# Side-chain changes in a minibinder for PTS ascorbate transporter subunit IIB

The target is a bacterial PTS ascorbate transporter subunit IIB, with the sequence: MKITVVCGNGLGTSLMMEMSIKSILKDLSVSADVDHVDLGSAKGTPSDIYVGTKDIAEQLAAQSVAGKIVALENMIDKKAMRERLSVVLTELGAL

The starting design is a 72-residue minibinder: SRAFERMFRRVHGAVDDRLGDDHPLWRRFKRIVAQGSPRAQRRARLAARDLRRALARRGHRRQVRVVDEALA

A model of the two together, with the target as the first chain:
């Protein structure tokens, strides 16, 4: 399973999302490769899940990427991120 | 930057699950990092010193050493 964090701008946001997602996956006992890329590289990076801010998620939808698109708005609240991520992981059969 | 990424990953590893997700210094550090600017990266290094002191108050000596090494 491949999860790609898509950054429009600013390394800190994508890095925070990546590390929080890795921490959540460890808590859920889900195995996945987690990396981050710039928005311009997203379509060229096949993934099961694309993660970004709300604005980035909208732009990914416009690019017609094949994976699930998840918008995470509160990168500080791990509990909220876990709830959003758990829904998508269940849809994909990983939970 | 690559140096900032390395520092952040090590600080995150030392603090995650040790202060609690709601700890105000941990939330503040995360807010600063999420800003993503070069100025925010400098502020994040300073904020990590507060995390180090919080780890020390709770007796997490190994994690304090990890943070010290990450900031060196």
């Amino acid at each position: 399973m491949k999860i790609t964090v898509v950054c429009g701008n600013g390394l800190g946001t994508s890095l925070m999302m990546e590390m929080s997602i890795k921490s959540i996956l460890k808590d859920l006992s889900v195995s996945a490769d987690v990396d981050h890329v710039d928005l311009g590289s997203a379509k060229g990076t096949p993934s099961d899940i694309y993660v970004g801010t709300k604005d980035i998620a909208e732009q990914l939808a416009a690019q017609s990427v094949a994976g699930k698109i998840v918008a995470l708005e509160n990168m500080i609240d791990k509990k909220a991120m876990r709830e959003r991520l758990s829904v998508v992981l269940t849809e994909l059969g990983a939970l | 930057s690559r140096a900032f990424e390395r520092m952040f990953r090590r600080v995150h590893g030392a603090v995650d699950d040790r202060l609690g997700d709601d700890h105000p210094l941990w939330r503040r550090f995360k807010r600063i990092v999420a800003q993503g600017s070069p100025r925010a990266q400098r502020r994040a290094r300073l904020a990590a010193r507060d995390l180090r002191r919080a780890l020390a108050r709770r007796g997490h000596r190994r994690q304090v050493r990890v943070v010290d090494e990450a900031l060196a």

The site on the target is largely helical. It offers a nonpolar surface built around Leu15, Met16 and Met19, together with a loop bearing Ile76, and includes polar residues such as Glu18, Ser23 and Lys78. The binder meets it with its first two helices and the loop between them.

Every structure described here is computed, and every effect on binding is a prediction rather than a measurement. Each design is made from, and compared with, the best one so far, called the reference, which is initially the starting design.

## 1. Glycine in place of Ser37

With glycine in place of the binder's Ser37, predicted affinity is essentially unchanged. This loop position makes no lasting contact with the target as either residue. Glycine removes a hydroxyl group and allows more backbone freedom, but neither appears to matter, and Ser37 stays.

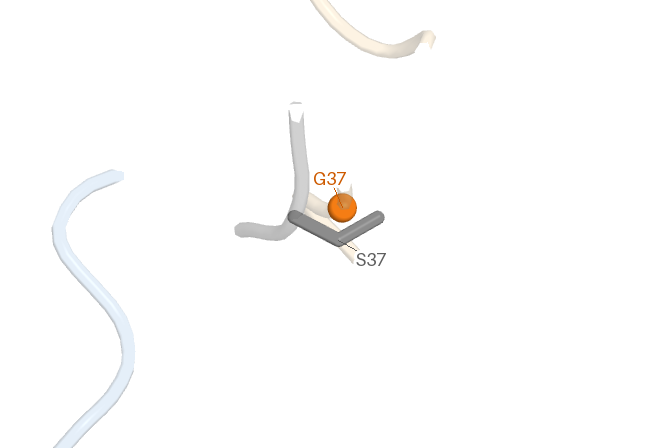
Glycine (orange) in place of Ser37 (gray), with no target residue, blue in these close-ups, near enough to be drawn. Here and below, any dashes link polar atoms that lie close in one sampled model; some don't hold up in repeat predictions, and the text doesn't count them.

## 2. Glutamate in place of Gly13

Glutamate in place of Gly13 leaves predicted affinity about the same. The position lies in the binder's first helix, and neither residue engages the target steadily. Although glutamate generally suits a helix better than glycine does, no benefit shows here, and the mutation is dropped.

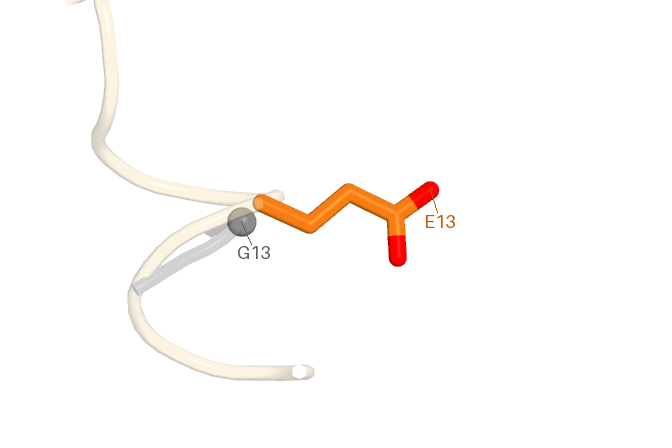
Glutamate in place of Gly13, with no target residue within drawing distance.

## 3. Valine in place of Phe4

This design has valine in place of Phe4, and predicted affinity holds level. From the first helix, phenylalanine rests against the target's Leu15, a contact the shorter valine loses. Elsewhere, the binder's Ala34 gains a backbone-to-backbone hydrogen bond with the target's Thr13. Either the changes offset each other or the ring contributes little. The reference keeps Phe4.

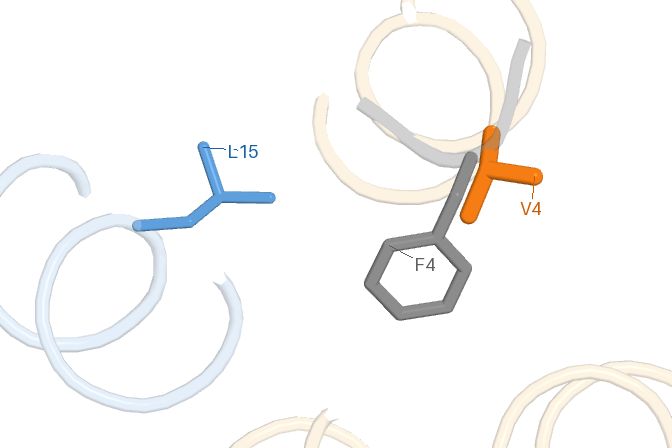
Valine in place of Phe4, beside the target's Leu15.

## 4. Methionine in place of Phe8

With methionine in place of Phe8, predicted affinity rises. Both side chains extend from the first helix onto the target's Leu15, Met16 and Met19, a patch suited to large nonpolar groups. The differences lie elsewhere: the binder's Phe4 now meets the target's Gly12, and its Phe29 meets Met16, while its Glu5 leaves Leu11 and its Ala34 loses the hydrogen bond to Thr13. A flexible methionine may let this version of the binder settle differently on the site. The design becomes the reference.

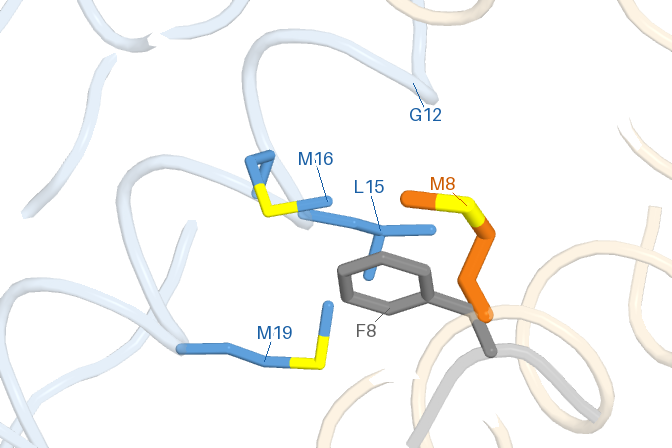
Methionine in place of Phe8, with the target's Gly12, Leu15, Met16 and Met19.

## 5. Phenylalanine in place of Trp26

Phenylalanine in place of Trp26 has no appreciable effect on predicted affinity. In the reference, this second-helix tryptophan touches the target's Met16, whereas the smaller ring has no steady partner. Among other adjustments, the binder's Val33 gains contact with Met16 as Met8 loses it, and Asp17 moves its salt bridge from the target's Lys78 to Lys26. These exchanges may roughly balance, and Trp26 is retained.

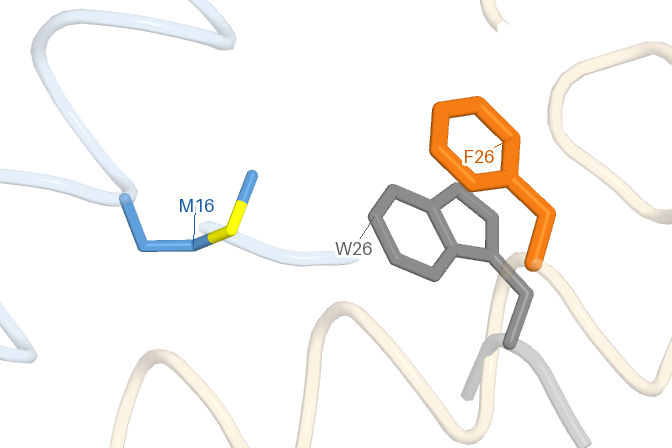
Phenylalanine in place of Trp26, near the target's Met16.

## 6. Glutamate in place of Met8

When glutamate takes the place of Met8, predicted affinity falls. Methionine spans the target's Leu15, Met16 and Met19, but glutamate keeps only Leu15, and the binder's Phe4 also parts from the target's Gly12. The likely cost is lost nonpolar packing, along with the difficulty of keeping a carboxylate hydrated beside a greasy surface. Met8 remains in the reference.

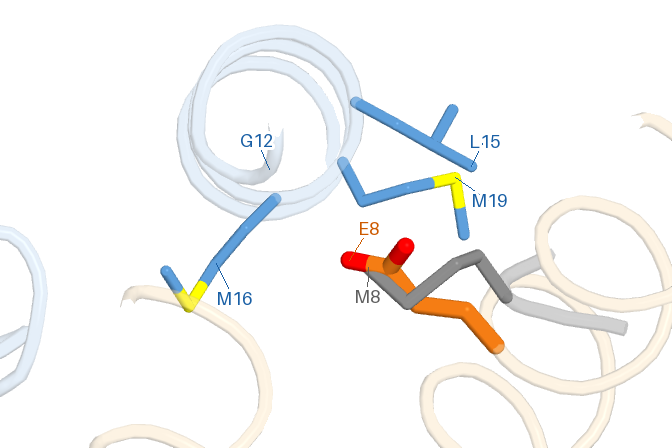
Glutamate in place of Met8, with the target's Gly12, Leu15, Met16 and Met19.

## 7. Phenylalanine in place of Met8 and asparagine in place of Lys30

Phenylalanine in place of Met8, combined with asparagine in place of Lys30, gives a large decrease in predicted affinity. Phe8 covers the same target residues as methionine, and the surrounding contacts mostly return to their starting pattern. In the second helix, Lys30 lies along the target's Met16 and Ile76 and donates a hydrogen bond to the Ile76 backbone. The shorter asparagine reaches only Met16.

Losing this hold on the target's loop is a plausible cause, although the design cannot separate the two mutations. Neither is carried forward.

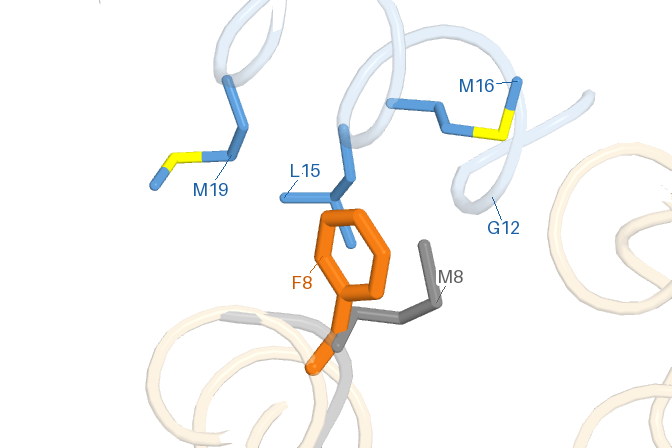
Phenylalanine in place of Met8, with the target's Gly12, Leu15, Met16 and Met19.

## 8. Leucine in place of Gln35

Leucine in place of Gln35 leaves predicted affinity where it was. Neither side chain at this second-helix position stays in touch with the target, so the added nonpolar surface has no evident partner there. A new hydrogen bond from the binder's Asp21 to the backbone of the target's Lys79 brings no clear advantage, and Gln35 is kept.

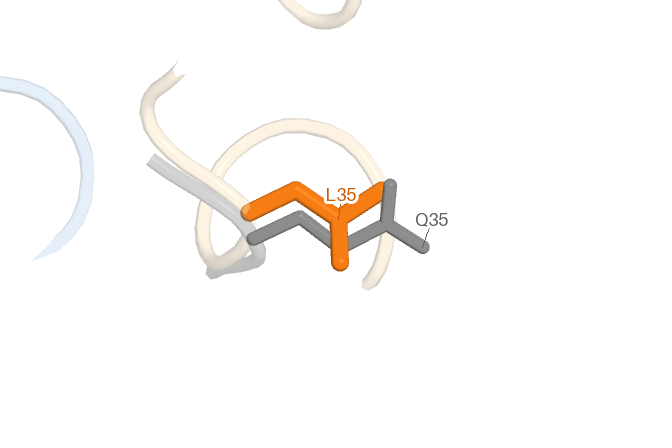
Leucine in place of Gln35, with no target residue close enough to show.

## 9. Methionine in place of Lys30

With methionine in place of Lys30, predicted affinity falls steeply. The variant cannot be placed reliably on the target, so its contacts are unknown. Methionine resembles lysine in being long and flexible, but lacks the charged amino group that bonds to the backbone of the target's Ile76. The result suggests that shape alone is insufficient here, and the reference stands.

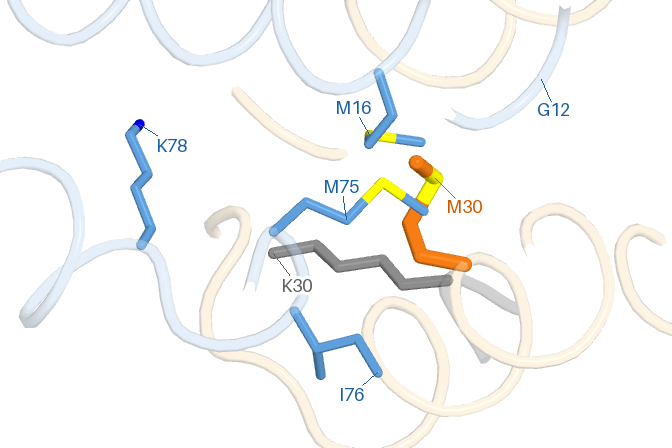
Methionine in place of Lys30, laid onto the reference's pose, with the target's Gly12, Met16, Met75, Ile76 and Lys78.

## 10. Phenylalanine in place of His12 and leucine in place of Ala34

This design carries phenylalanine in place of His12 and leucine in place of Ala34, and its predicted affinity increases. In the first helix, histidine touches only the target's Met19, while phenylalanine also reaches Met16. In the second, alanine merely grazes the target's Thr13 and Met75, while leucine fits against both and against Met16 and Ile76. The binder's Val33 also gains contact with Met16, as its Phe29 leaves that residue and its Phe4 leaves Gly12.

Both mutations bring more nonpolar surface to a methionine-rich region, which probably explains the gain, though neither can be credited alone. The pair enters the reference.

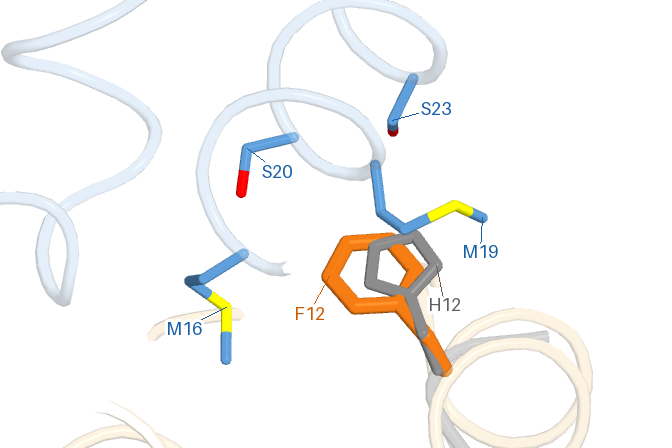
Phenylalanine in place of His12, with the target's Met16, Met19, Ser20 and Ser23.

## 11. Tryptophan in place of Phe12

Tryptophan in place of Phe12 decreases predicted affinity. The larger ring still lies against the target's Met16 and Met19. However, the binder's Arg9 loses contact with Met19, and its Lys30 no longer bonds to the Ile76 backbone. The indole may be too bulky to fit without disturbing the rest of the interface. Phe12 is retained.

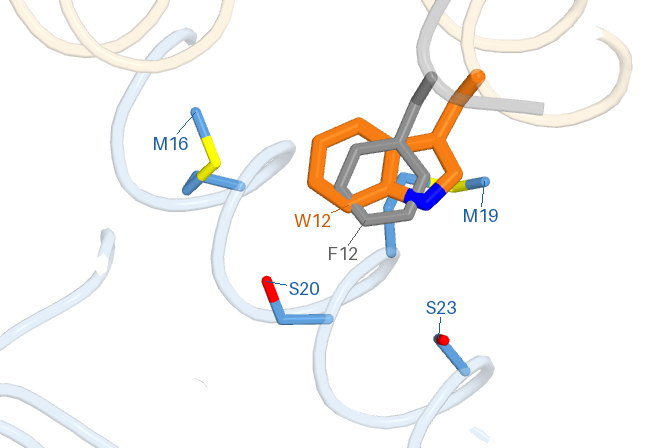
Tryptophan in place of Phe12, with the target's Met16, Met19, Ser20 and Ser23.

## 12. Glutamate in place of Lys30

With glutamate in place of Lys30, predicted affinity falls sharply. No dependable arrangement of the complex emerges, so any explanation rests on chemistry. Glutamate reverses the charge, offers less hydrocarbon to the target's Met16 and Ile76, and cannot, as a carboxylate, donate a hydrogen bond to a backbone carbonyl. The mutation is discarded.

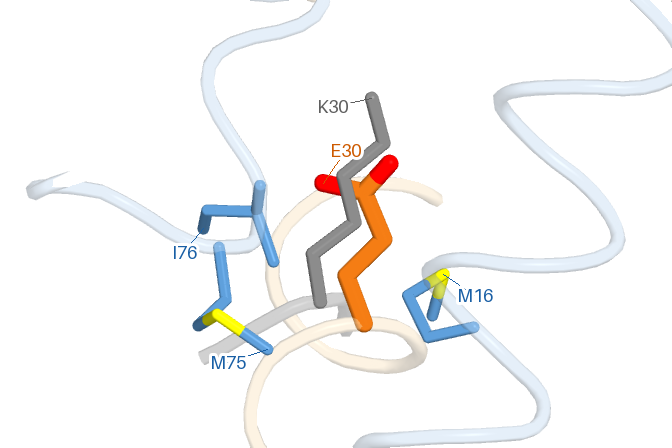
Glutamate in place of Lys30, with the target's Met16, Met75 and Ile76.

## 13. Leucine in place of Lys30

Leucine in place of Lys30 produces a large fall in predicted affinity. Leucine preserves the packing against the target's Met16 and Ile76, but not the hydrogen bond. The binder's first helix also adjusts: Arg9 replaces Phe4 against the target's Leu15, and Phe12 loses Met16. Since the nonpolar contacts at position 30 survive, the comparison points to lysine's amino group as the important feature. Lys30 stays.

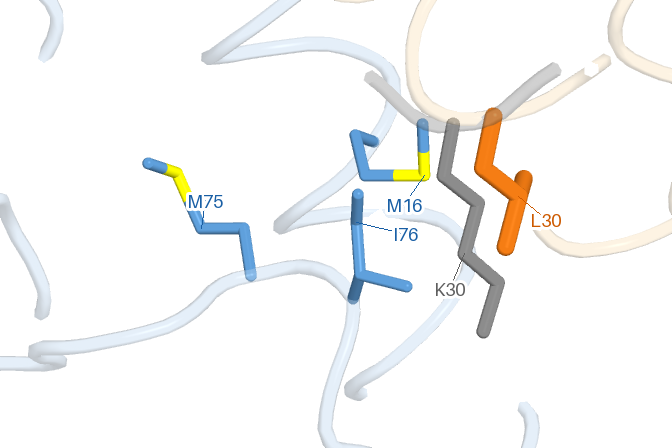
Leucine in place of Lys30, with the target's Met16, Met75 and Ile76.

## 14. Tyrosine in place of Phe12

When tyrosine takes the place of Phe12, predicted affinity hardly moves. The ring keeps its contacts with the target's Met16 and Met19, and a hydrogen bond to Ser20 is added. Such a bond may only repay the cost of taking its polar groups out of water. The reference keeps phenylalanine.

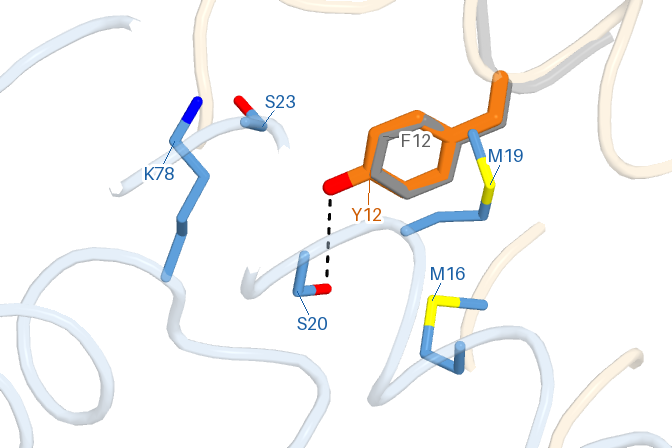
Tyrosine in place of Phe12, with the target's Met16, Met19, Ser20, Ser23 and Lys78.

## 15. Lysine in place of Leu34

Lysine in place of Leu34 leaves predicted affinity much as before. Leucine touches the target's Thr13, Met16, Met75 and Ile76, whereas lysine retains only Met75, and the binder's Val33 loses Met16. Meanwhile, the binder's Phe12 reaches the target's Ser23, and its Asp21 bonds to the Lys78 backbone while approaching the like-charged Asp77.

The contacts do not readily explain why so much lost packing is tolerated, which cautions against attributing the gain in design 10 to leucine alone. Leu34 remains.

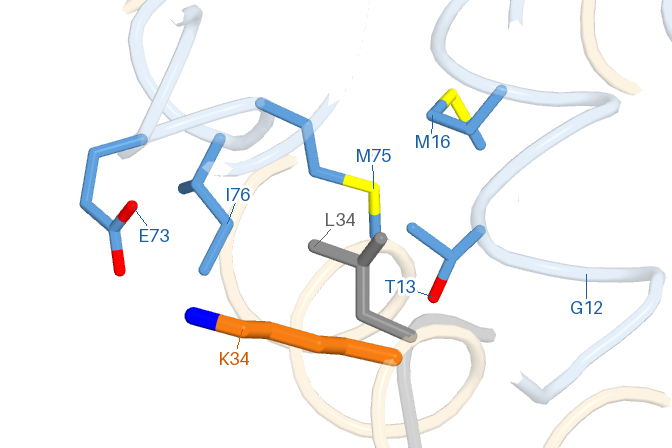
Lysine in place of Leu34, with the target's Gly12, Thr13, Met16, Glu73, Met75 and Ile76.

## 16. Phenylalanine in place of Met8

With phenylalanine in place of Met8, predicted affinity rises. In the current reference, methionine touches the target's Leu15 and Met16 but no longer Met19. Phenylalanine covers the whole patch, although the binder's Phe12 gives up its contact with Met16.

This reverses the preference seen in design 4, where the binder has His12 and Ala34. With Phe12 and Leu34 present, the broad ring apparently fits better than the flexible chain, so the value of a side chain depends on its neighbours. Phe8 is carried forward.

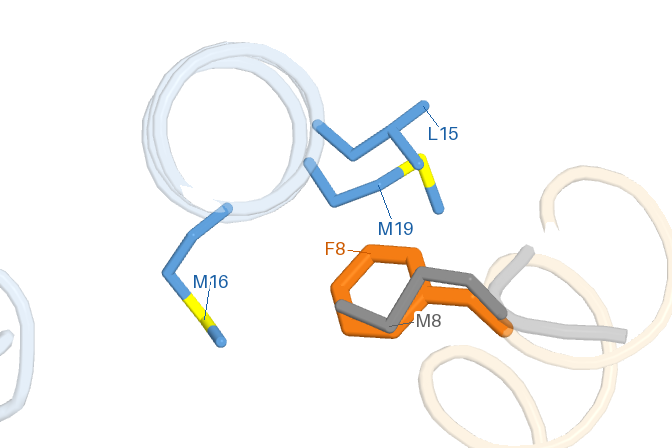
Phenylalanine in place of Met8, with the target's Leu15, Met16 and Met19.

## 17. Glutamine in place of Arg27

Glutamine in place of Arg27 makes no clear difference to predicted affinity. Both residues lean from the second helix against the target's Ile76, suggesting that this contact does not need a positive charge. Arg27 is kept.

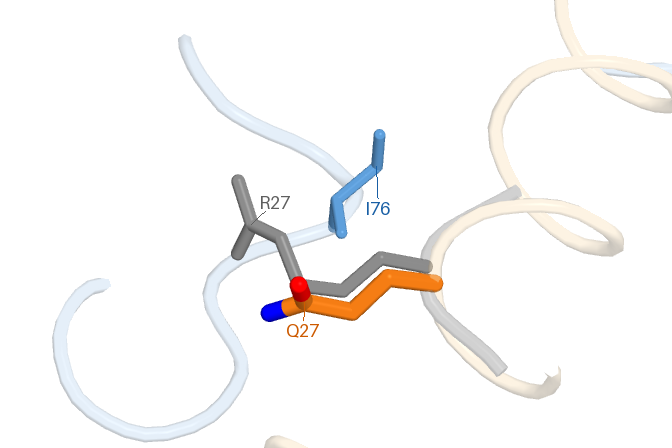
Glutamine in place of Arg27, beside the target's Ile76.

## What the target wants from a binder

The best design overall is design 16: SRAFERMFRRVFGAVDDRLGDDHPLWRRFKRIVLQGSPRAQRRARLAARDLRRALARRGHRRQVRVVDEALA

It differs from the start only by phenylalanine in place of His12 and leucine in place of Ala34. Its predicted affinity is far higher, and its interface is modelled with confidence.

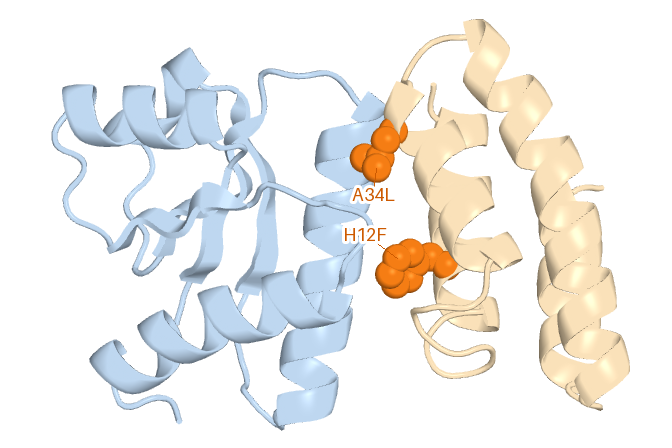
The final complex, with the target pale blue, the binder pale orange and the side chains that differ from the start as orange spheres.

The predictions favor nonpolar coverage of the target's Leu15, Met16 and Met19 by the binder's first helix. Position 8 suits phenylalanine or methionine, with phenylalanine preferred once Phe12 and Leu34 are present, while glutamate is disfavored. Position 12 accepts phenylalanine or tyrosine, but tryptophan appears too large.

On the second helix, the strongest predicted preference is for Lys30, which combines packing against the target's Met16 and Ile76 with a hydrogen bond to the Ile76 backbone. Every design that replaces it fares far worse, whether the substitute is nonpolar, acidic or, alongside a second mutation, asparagine. Leu34 extends the packing across the target's Thr13 and Met75, though lysine does about as well there.

Around this core, the binder's Arg9 forms a salt bridge with the target's Glu18, and its Asp16 and Asp17 with Lys78, but their contributions are untested. The mutations tried at binder positions 4, 13, 26, 27, 35 and 37 change little. Overall, the predictions favor keeping Lys30 and fitting nonpolar side chains to the methionine-rich surface, while avoiding a negative charge at position 8 and excess bulk at position 12.